# Designing a minibinder along the tropomyosin 1 helix

The binder covers a long, narrow strip of helix on tropomyosin 1 from Percomorphaceae. Leucines, alanines and a tyrosine make much of this surface nonpolar, with charged side chains along its margins. The starting design is a 93-residue minibinder whose two helices both lie against the strip.

Target sequence: MDAIKKKMQMLKLDKENALDRAEQAESDKKASEDRSKQLEDDLVALQKKLKATEDELDKYSEALKDAQEKLELAEKKATDVSVN

Starting design: SDDDEEEEEIEELAEELEEIERSVEELIRYIARPIIRVIRQIRRAIELMEENGGDDELKELLKAIIRALIKLQELLGAAQRTLREAEEAEADI

Co-folded model of the target and the binder:
């Protein structure tokens, strides 16, 4: 009788521990899904900011190229004036 | 007279160089803003990597953001050199 009751108590504890692990696993899955969703949203936001930066880079690069071309022409004029 | 025409040409050239200097100075100021924003984007991407592990998509995005920073730094350097060249050209006339 005592040995049977002790084995049944151990099986009850094993069952309760397995249920607790199952509940924890389900909670962990939901938290992981929530983090994955948040990561996706944050990646989209970063990609949008990067695109805006690349567009500004292209705009400023073209503006600098235009200024450099004007400078090259002005330098030629300056050489002509200095020689004459 | 020939002297008056030459003085007018030099004055016009100086004005042209000053306009180039102003436009390049403005570009230098404008480039500083996206540099600051990109540094924030890098910090944010690093925070996300610490929270979510080394996701391959996040790693590739971080590489792209760092590449944009390098290009902005190169553009800033080129603008600063162009400004110095314009200032030197003006001083020589």
């Amino acid at each position: 009788m005592d040995a049977i009751k002790k084995k049944m108590q151990m099986l009850k504890l094993d069952k309760e521990n397995a249920l607790d692990r199952a509940e924890q696993a389900e909670s962990d899955k939901k938290a992981s899904e929530d983090r994955s969703k948040q990561l996706e949203d944050d990646l989209v936001a970063l990609q949008k900011k990067l695109k805006a930066t690349e567009d500004e880079l292209d705009k400023y690069s073209e503006a600098l190229k235009d200024a450099q071309e004007k400078l090259e022409l002005a330098e030629k004029k300056a050489t002509d004036v200095s020689v004459n | 007279s020939d002297d008056d025409e030459e003085e007018e040409e030099i004055e016009e050239l100086a004005e042209e160089l000053e306009e180039i200097e102003r436009s390049v100075e403005e570009l230098i100021r404008y480039i500083a803003r996206p540099i600051i924003r990109v540094i924030r984007q890098i910090r944010r991407a690093i925070e996300l990597m610490e929270e979510n592990g080394g996701d391959d998509e996040l790693k590739e995005l971080l590489k792209a953001i760092i590449r944009a920073l390098i290009k902005l730094q190169e553009l800033l350097g080129a603008a600063q050199r162009t400004l110095r060249e314009a200032e030197e050209a003006e001083a020589d006339i």

All structures here are computed, and every effect on binding comes from a model's score for the interface rather than from measurement. Each variant makes replacements in the binder alone and is compared with the working design, the best one so far.

## 1. Leu27

The first variant has glutamate in place of Leu27, which sits in the binder's first helix against the target's Tyr60, Ala63 and Leu64. Predicted affinity falls sharply, and the model finds no reliable bound arrangement. Burying a carboxylate on this nonpolar patch probably costs it water without providing a partner charge.

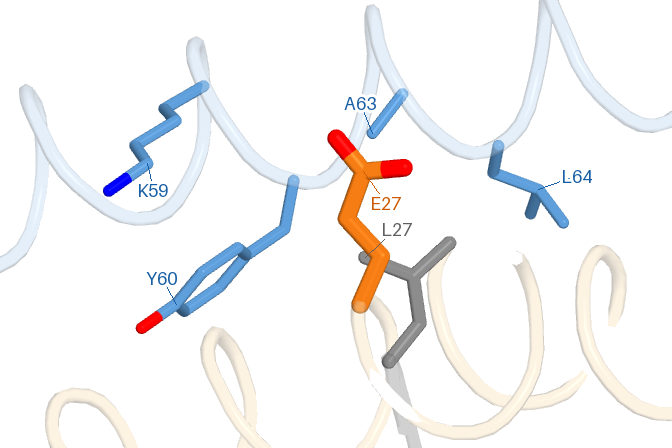
Glutamate (orange) in place of Leu27 (gray), overlaid on the working design's pose, with target Lys59, Tyr60, Ala63 and Leu64 (blue). Only one of the repeated predictions is pictured each time, with dashes for its possible hydrogen bonds; the discussion ignores those that don't recur across predictions.

## 2. Val24, Leu58 and Leu75

This variant puts phenylalanine in place of Val24, isoleucine in place of Leu58 and glutamine in place of Leu75. On the target, Val24 grazes Ala67, Leu58 meets Leu43, and Leu75 covers Tyr60, Ser61 and Leu64.

The calculation strongly disfavors the combination and leaves its placement uncertain. Losing nonpolar contact at position 75 is a plausible cause, but the three effects cannot be separated.

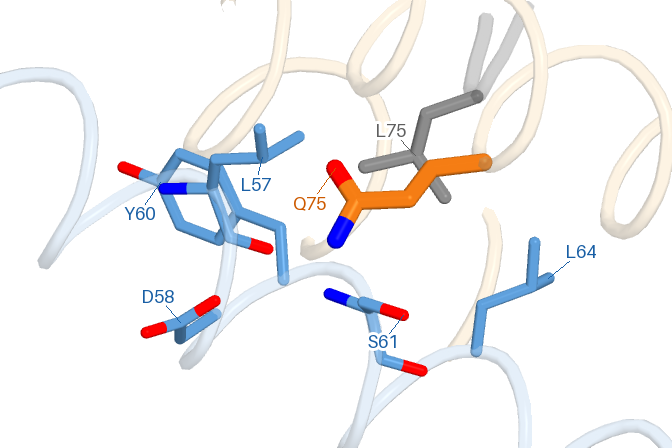
Glutamine in place of Leu75, overlaid on the working design's pose, with target Leu57, Tyr60, Ser61 and Leu64.

## 3. Ala86

Tyrosine goes in place of Ala86, a second-helix residue resting on the target's Leu71. The variant is expected to be a much weaker binder, and no dependable complex emerges. Where a methyl group already reaches the target, an aromatic ring may simply have no room.

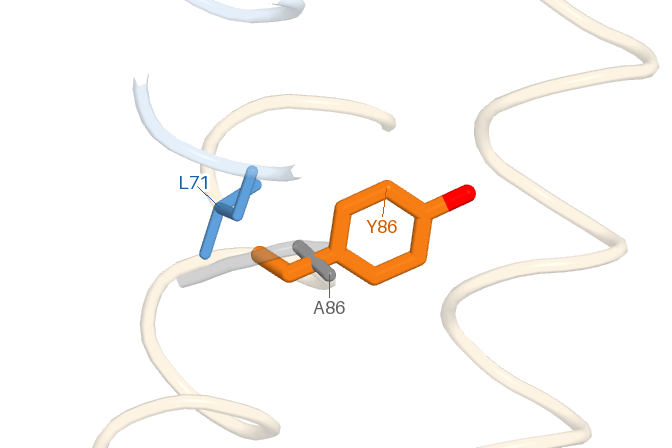
Tyrosine in place of Ala86, overlaid on the working design's pose, with target Leu71.

## 4. Ala79

Two turns back along that helix, glutamate stands in place of Ala79, which touches the target's Leu64. The result is far inferior by the score, with no trustworthy docking. Glutamate brings both bulk and charge to a close nonpolar contact, and either could be responsible.

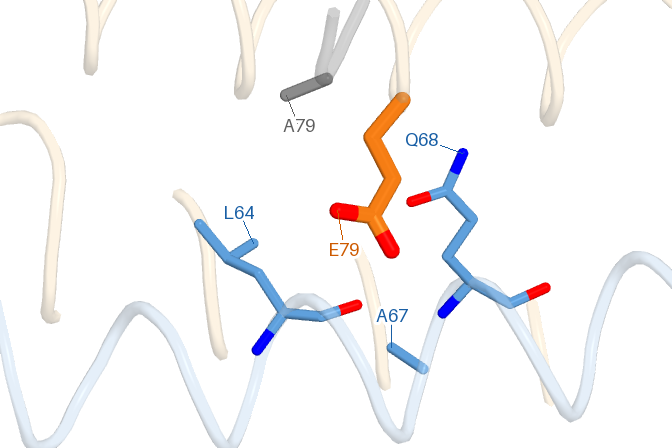
Glutamate in place of Ala79, with target Leu64, Ala67 and Gln68.

## 5. Leu75

Aspartate in place of Leu75 changes only the side chain covering the target's Tyr60, Ser61 and Leu64. The modelled interaction gets much weaker, and the binder's position becomes unclear. This site likely needs nonpolar bulk, which would also fit the glutamine in variant 2. Aspartate's poor helix-forming tendency may add to the cost.

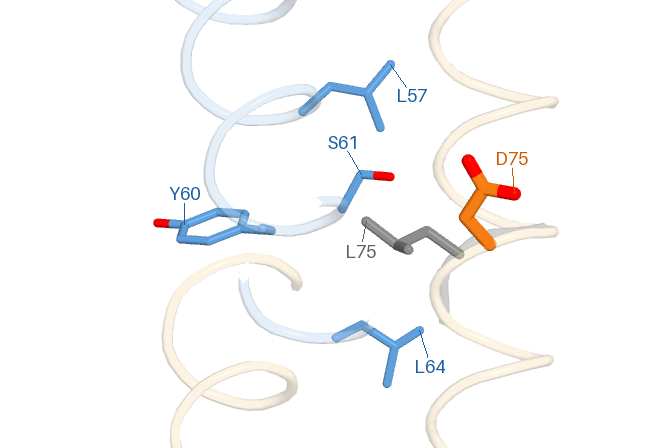
Aspartate in place of Leu75, overlaid on the working design's pose, with target Leu57, Tyr60, Ser61 and Leu64.

## 6. Glu16

Here alanine is in place of Glu16, whose carboxylate reaches from the first helix to form a salt bridge with the target's Lys77. Predicted affinity drops steeply, and the model cannot settle on a complex. Alanine suits helices, so the missing charge pair is the likelier explanation. On a repetitive surface, such a pair may help fix the binder's position along the helix.

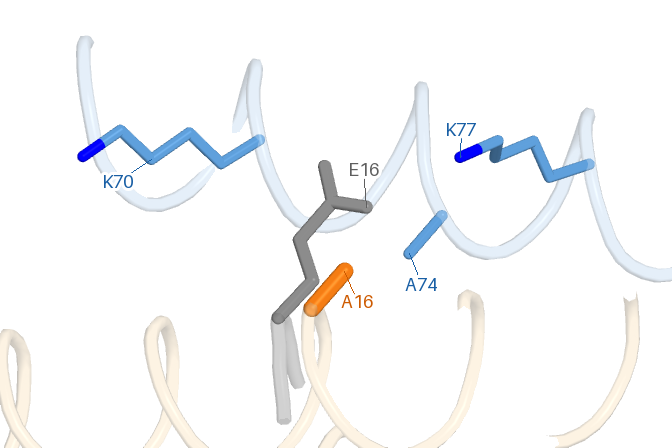
Alanine in place of Glu16, with target Lys70, Ala74 and Lys77.

## 7. Leu13, Leu27 and Leu61

The binder receives tyrosine in place of Leu13, tyrosine in place of Leu27 and asparagine in place of Leu61. Leu13 lies on the target's Ala74, Lys77 and Ala78, Leu27 on the patch around Tyr60, and Leu61 on Leu46 and Gln47.

This variant is heavily disfavored by the calculation and has no convincing bound structure. The rings could crowd their sites, while asparagine gives up nonpolar surface, but no single replacement can be blamed.

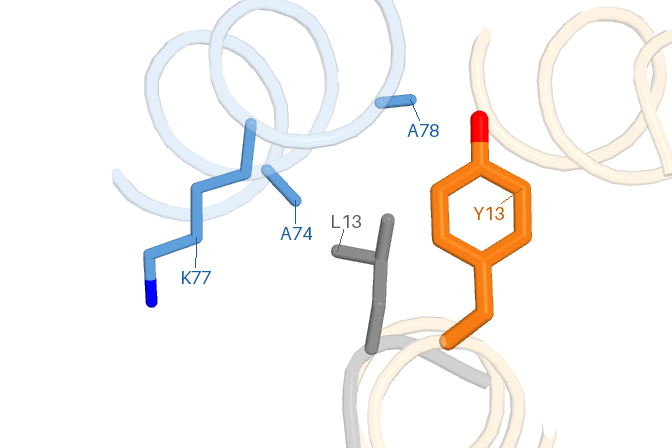
Tyrosine in place of Leu13, overlaid on the working design's pose, with target Ala74, Lys77 and Ala78.

## 8. Leu17, Leu48 and Ile93

This variant has alanine in place of Leu17, valine in place of Leu48 and valine in place of Ile93. Leu17 contacts the target's Ala74, Leu48 contacts Leu39 and Asp42, and the terminal Ile93 only brushes Ala78.

A far weaker binder is expected, with its placement unresolved. All three side chains shrink, so they may no longer reach the target, though their individual shares are unknown.

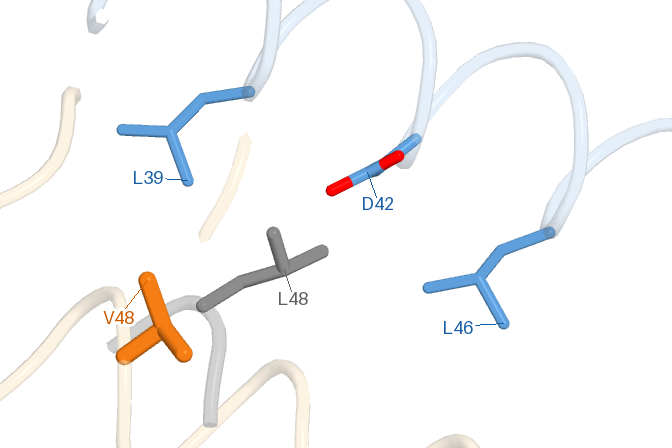
Valine in place of Leu48, with target Leu39, Asp42 and Leu46.

## 9. Glu16, Leu27 and Ala86

Tyrosine goes in place of Glu16, threonine in place of Leu27 and isoleucine in place of Ala86. The original residues pair with the target's Lys77, cover the Tyr60 patch and touch Leu71, respectively.

By the score, the variant is greatly inferior, and its geometry is unreliable. Variant 6 suggests that losing the salt bridge could suffice, so this says little about the threonine or isoleucine.

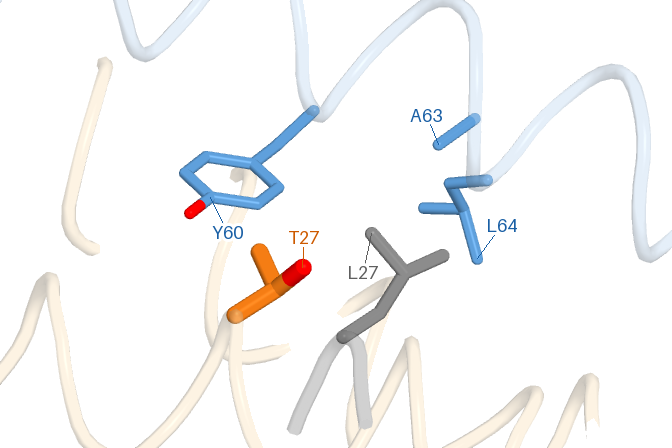
Threonine in place of Leu27, with target Tyr60, Ala63 and Leu64.

## 10. Leu27

Phenylalanine in place of Leu27 keeps a nonpolar side chain at the contact with the target's Tyr60, Ala63 and Leu64. The modelled interaction weakens greatly, leaving no credible pose. Nonpolar character is evidently not enough: a broad, rigid ring probably fits poorly in the space leucine fills.

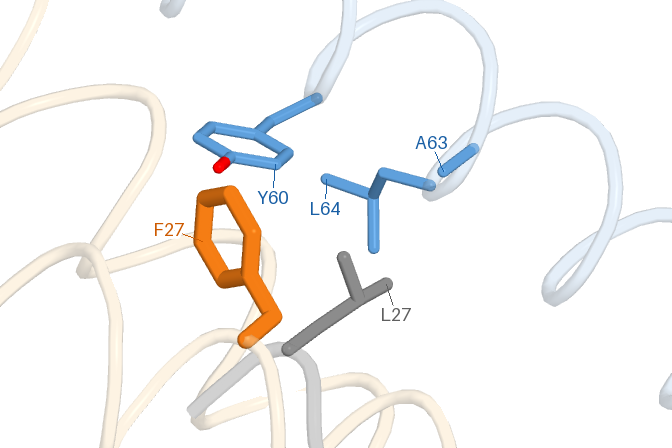
Phenylalanine in place of Leu27, with target Tyr60, Ala63 and Leu64.

## 11. Glu85

This variant has arginine in place of Glu85, a second-helix residue lying close to the like-charged Glu75 of the target. Predicted affinity rises, and the variant becomes the working design.

Arg85 forms a salt bridge with Glu75 and also lies against the target's Leu71. The gain probably comes from turning repulsion into attraction, helped by the nonpolar stem of the arginine side chain.

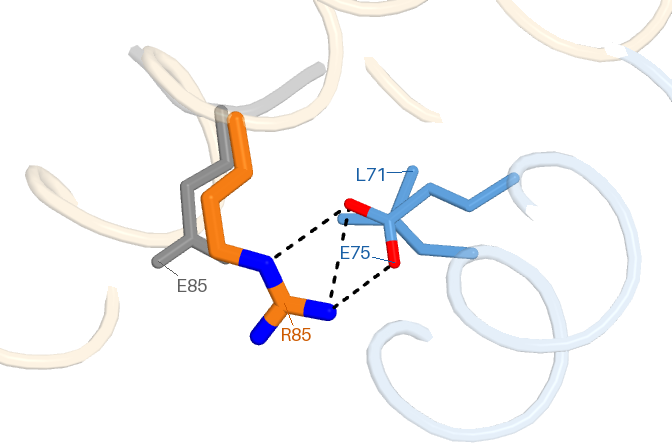
Arginine in place of Glu85, with target Leu71 and Glu75.

## 12. Ile10, Arg37 and Gln41

The first helix takes leucine in place of Ile10, isoleucine in place of Arg37 and methionine in place of Gln41. On the target, Ile10 touches Val81, Arg37 forms a salt bridge with Glu56, and Gln41 meets Leu46 and Lys49.

The calculation favors this variant, and all three replacements join Arg85 in the working design.

Leu10 keeps the Val81 contact, while Ile37 has no lasting contact with the target. Met41 retains both of glutamine's neighbors and adds the target's Leu50. Elsewhere, the binder's loop residue Asp55 now meets the target's Leu39. A flexible, nonpolar methionine between leucines is a plausible source of the gain, although it is not tested alone.

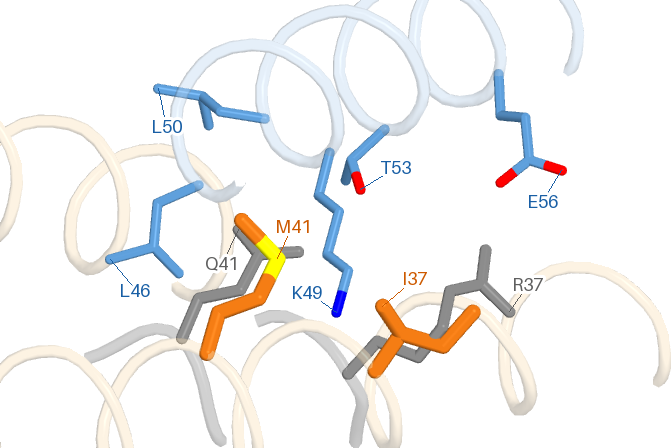
Methionine in place of Gln41 and isoleucine in place of Arg37, with target Leu46, Lys49, Leu50, Thr53 and Glu56.

## 13. Arg44

Glutamine is put in place of Arg44, which forms a salt bridge with the target's Asp42 and leans on Leu46. Predicted affinity holds about level, so the working design keeps arginine.

Gln44 preserves the Leu46 contact, but the bridge disappears, as does the contact between binder Asp55 and target Leu39. The contacts alone do not explain why this bridge matters less than that of Glu16.

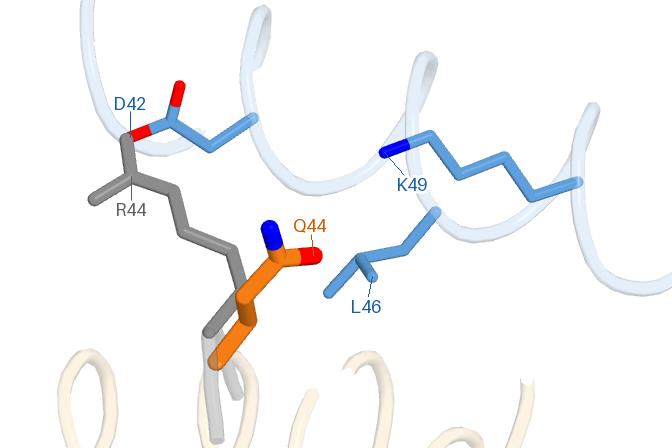
Glutamine in place of Arg44, with target Asp42, Leu46 and Lys49.

## 14. Glu9, Leu13 and Glu88

The replacements are glutamine in place of Glu9, isoleucine in place of Leu13 and arginine in place of Glu88. In the working design, Glu9 touches the target's Val81, Leu13 spans Ala74, Lys77 and Ala78, and Glu88 has no consistent partner.

The variant is roughly equal by the score and is not carried forward. Gln9 still meets Val81, and Ile13 gives up only Ala74. Arg88 stays clear of the target, which may be why this charge reversal brings no evident benefit.

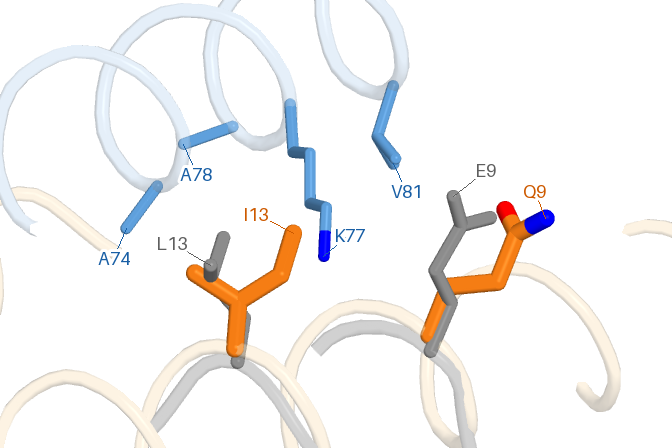
Isoleucine in place of Leu13 and glutamine in place of Glu9, with target Ala74, Lys77, Ala78 and Val81.

## 15. Leu13, Leu27 and Ala79

This variant combines tyrosine in place of Leu13, phenylalanine in place of Leu27 and valine in place of Ala79. The old side chains meet the target around Lys77, around Tyr60 and at Leu64, respectively.

It is expected to be a much weaker binder, and the model cannot place it with confidence. Phe27 alone is heavily disfavored in variant 10 and could account for this, leaving the other two effects uncertain.

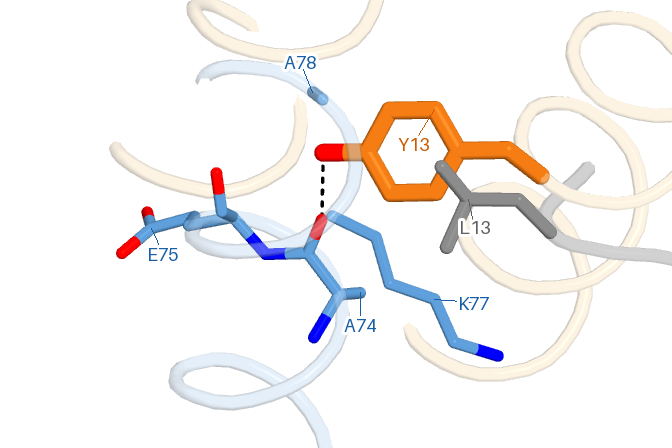
Tyrosine in place of Leu13, with target Ala74, Glu75, Lys77 and Ala78.

## 16. Leu27, Ile65 and Ala68

Isoleucine goes in place of Leu27, valine in place of Ile65 and threonine in place of Ala68. Leu27 covers the target's Tyr60, Ala63 and Leu64, Ile65 rests on Leu50, and Ala68 skims Leu50 and Leu57.

The modelled interaction is essentially unchanged, and the working design stands. Ile27 keeps Ala63 and Leu64, but both it and binder Ile31 lose Tyr60. Val65 and Thr68 meet Leu50, while binder Val24 gains target Leu64 and binder Leu75 gains target Leu57. Gains may offset losses, and isoleucine's leucine-like size and chemistry probably explain why position 27 accepts it.

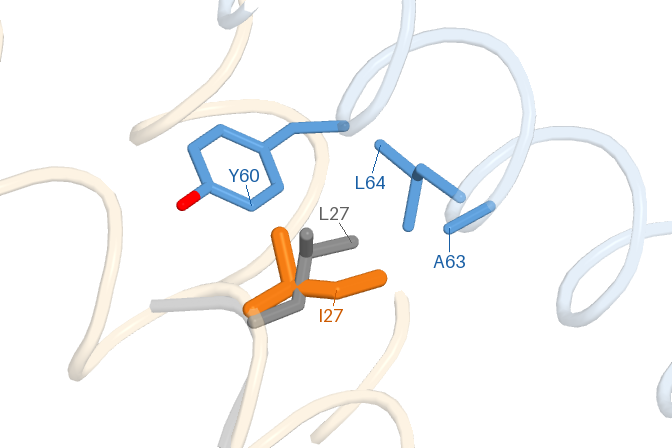
Isoleucine in place of Leu27, with target Tyr60, Ala63 and Leu64.

## 17. Leu13, Tyr30 and Ala68

Here isoleucine is in place of Leu13, glycine in place of Tyr30 and threonine in place of Ala68. Leu13 spans the target's Ala74, Lys77 and Ala78, Tyr30 lies against Tyr60, and Ala68 lightly touches Leu50 and Leu57.

The calculation shows no real preference, so none is adopted. Ile13 again loses Ala74, Thr68 meets Leu50, and binder Leu75 picks up target Leu57. The backbone at Gly30 forms a hydrogen bond with the target's Tyr60. The binder's ring at position 30 thus appears dispensable, at least alongside these changes.

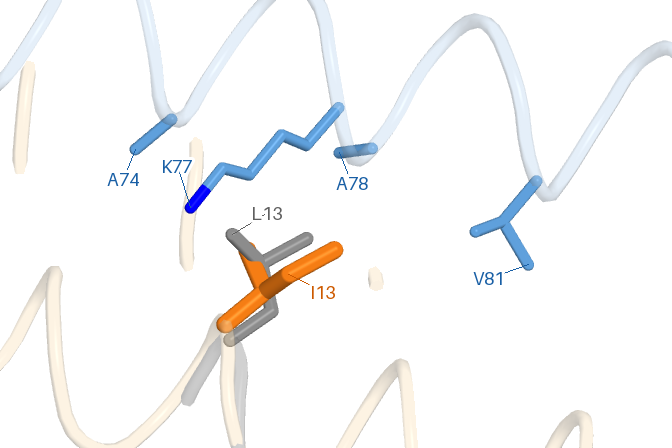
Isoleucine in place of Leu13, with target Ala74, Lys77, Ala78 and Val81.

## What this target wants from a binder

The best design overall is variant 12, carrying Leu10, Ile37, Met41 and Arg85. Its interface is confidently modelled, and its predicted affinity is far above that of the starting design.

Final design: SDDDEEEEELEELAEELEEIERSVEELIRYIARPIIIVIRMIRRAIELMEENGGDDELKELLKAIIRALIKLQELLGAAQRTLRRAEEAEADI

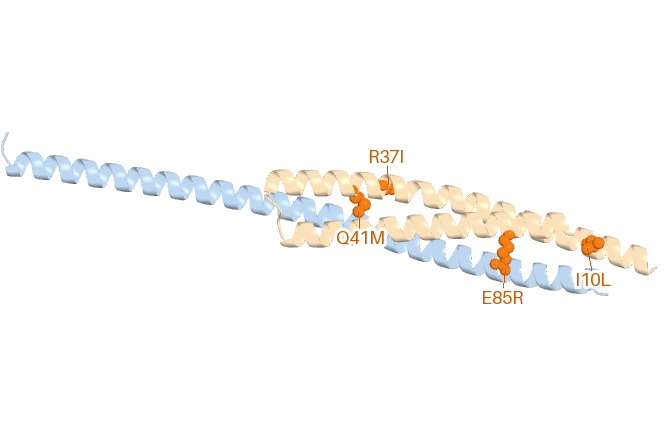
The final complex, with the target pale blue, the binder pale orange and side chains that differ from the start as orange spheres.

The predictions favor closely fitted aliphatic side chains along the target's nonpolar strip. Around the target's Tyr60 and Leu64, that means leucine at binder position 75 and leucine, or perhaps isoleucine, at 27. Small alanines suit binder positions 79 and 86, facing target Leu64 and Leu71. Binder Leu13, Leu17, Leu48, Leu61 and Met41 extend the contact, though they are tested only in combinations.

At the margins, the predictions favor binder Glu16 opposite target Lys77 and binder Arg85 opposite target Glu75. The salt bridges from binder positions 37 and 44 appear less important.

The changes to avoid, by these calculations, are acidic side chains at binder positions 27, 75 and 79, aromatic rings at 27 and 86, loss of the acid at 16, and a negative charge facing the target's Glu75.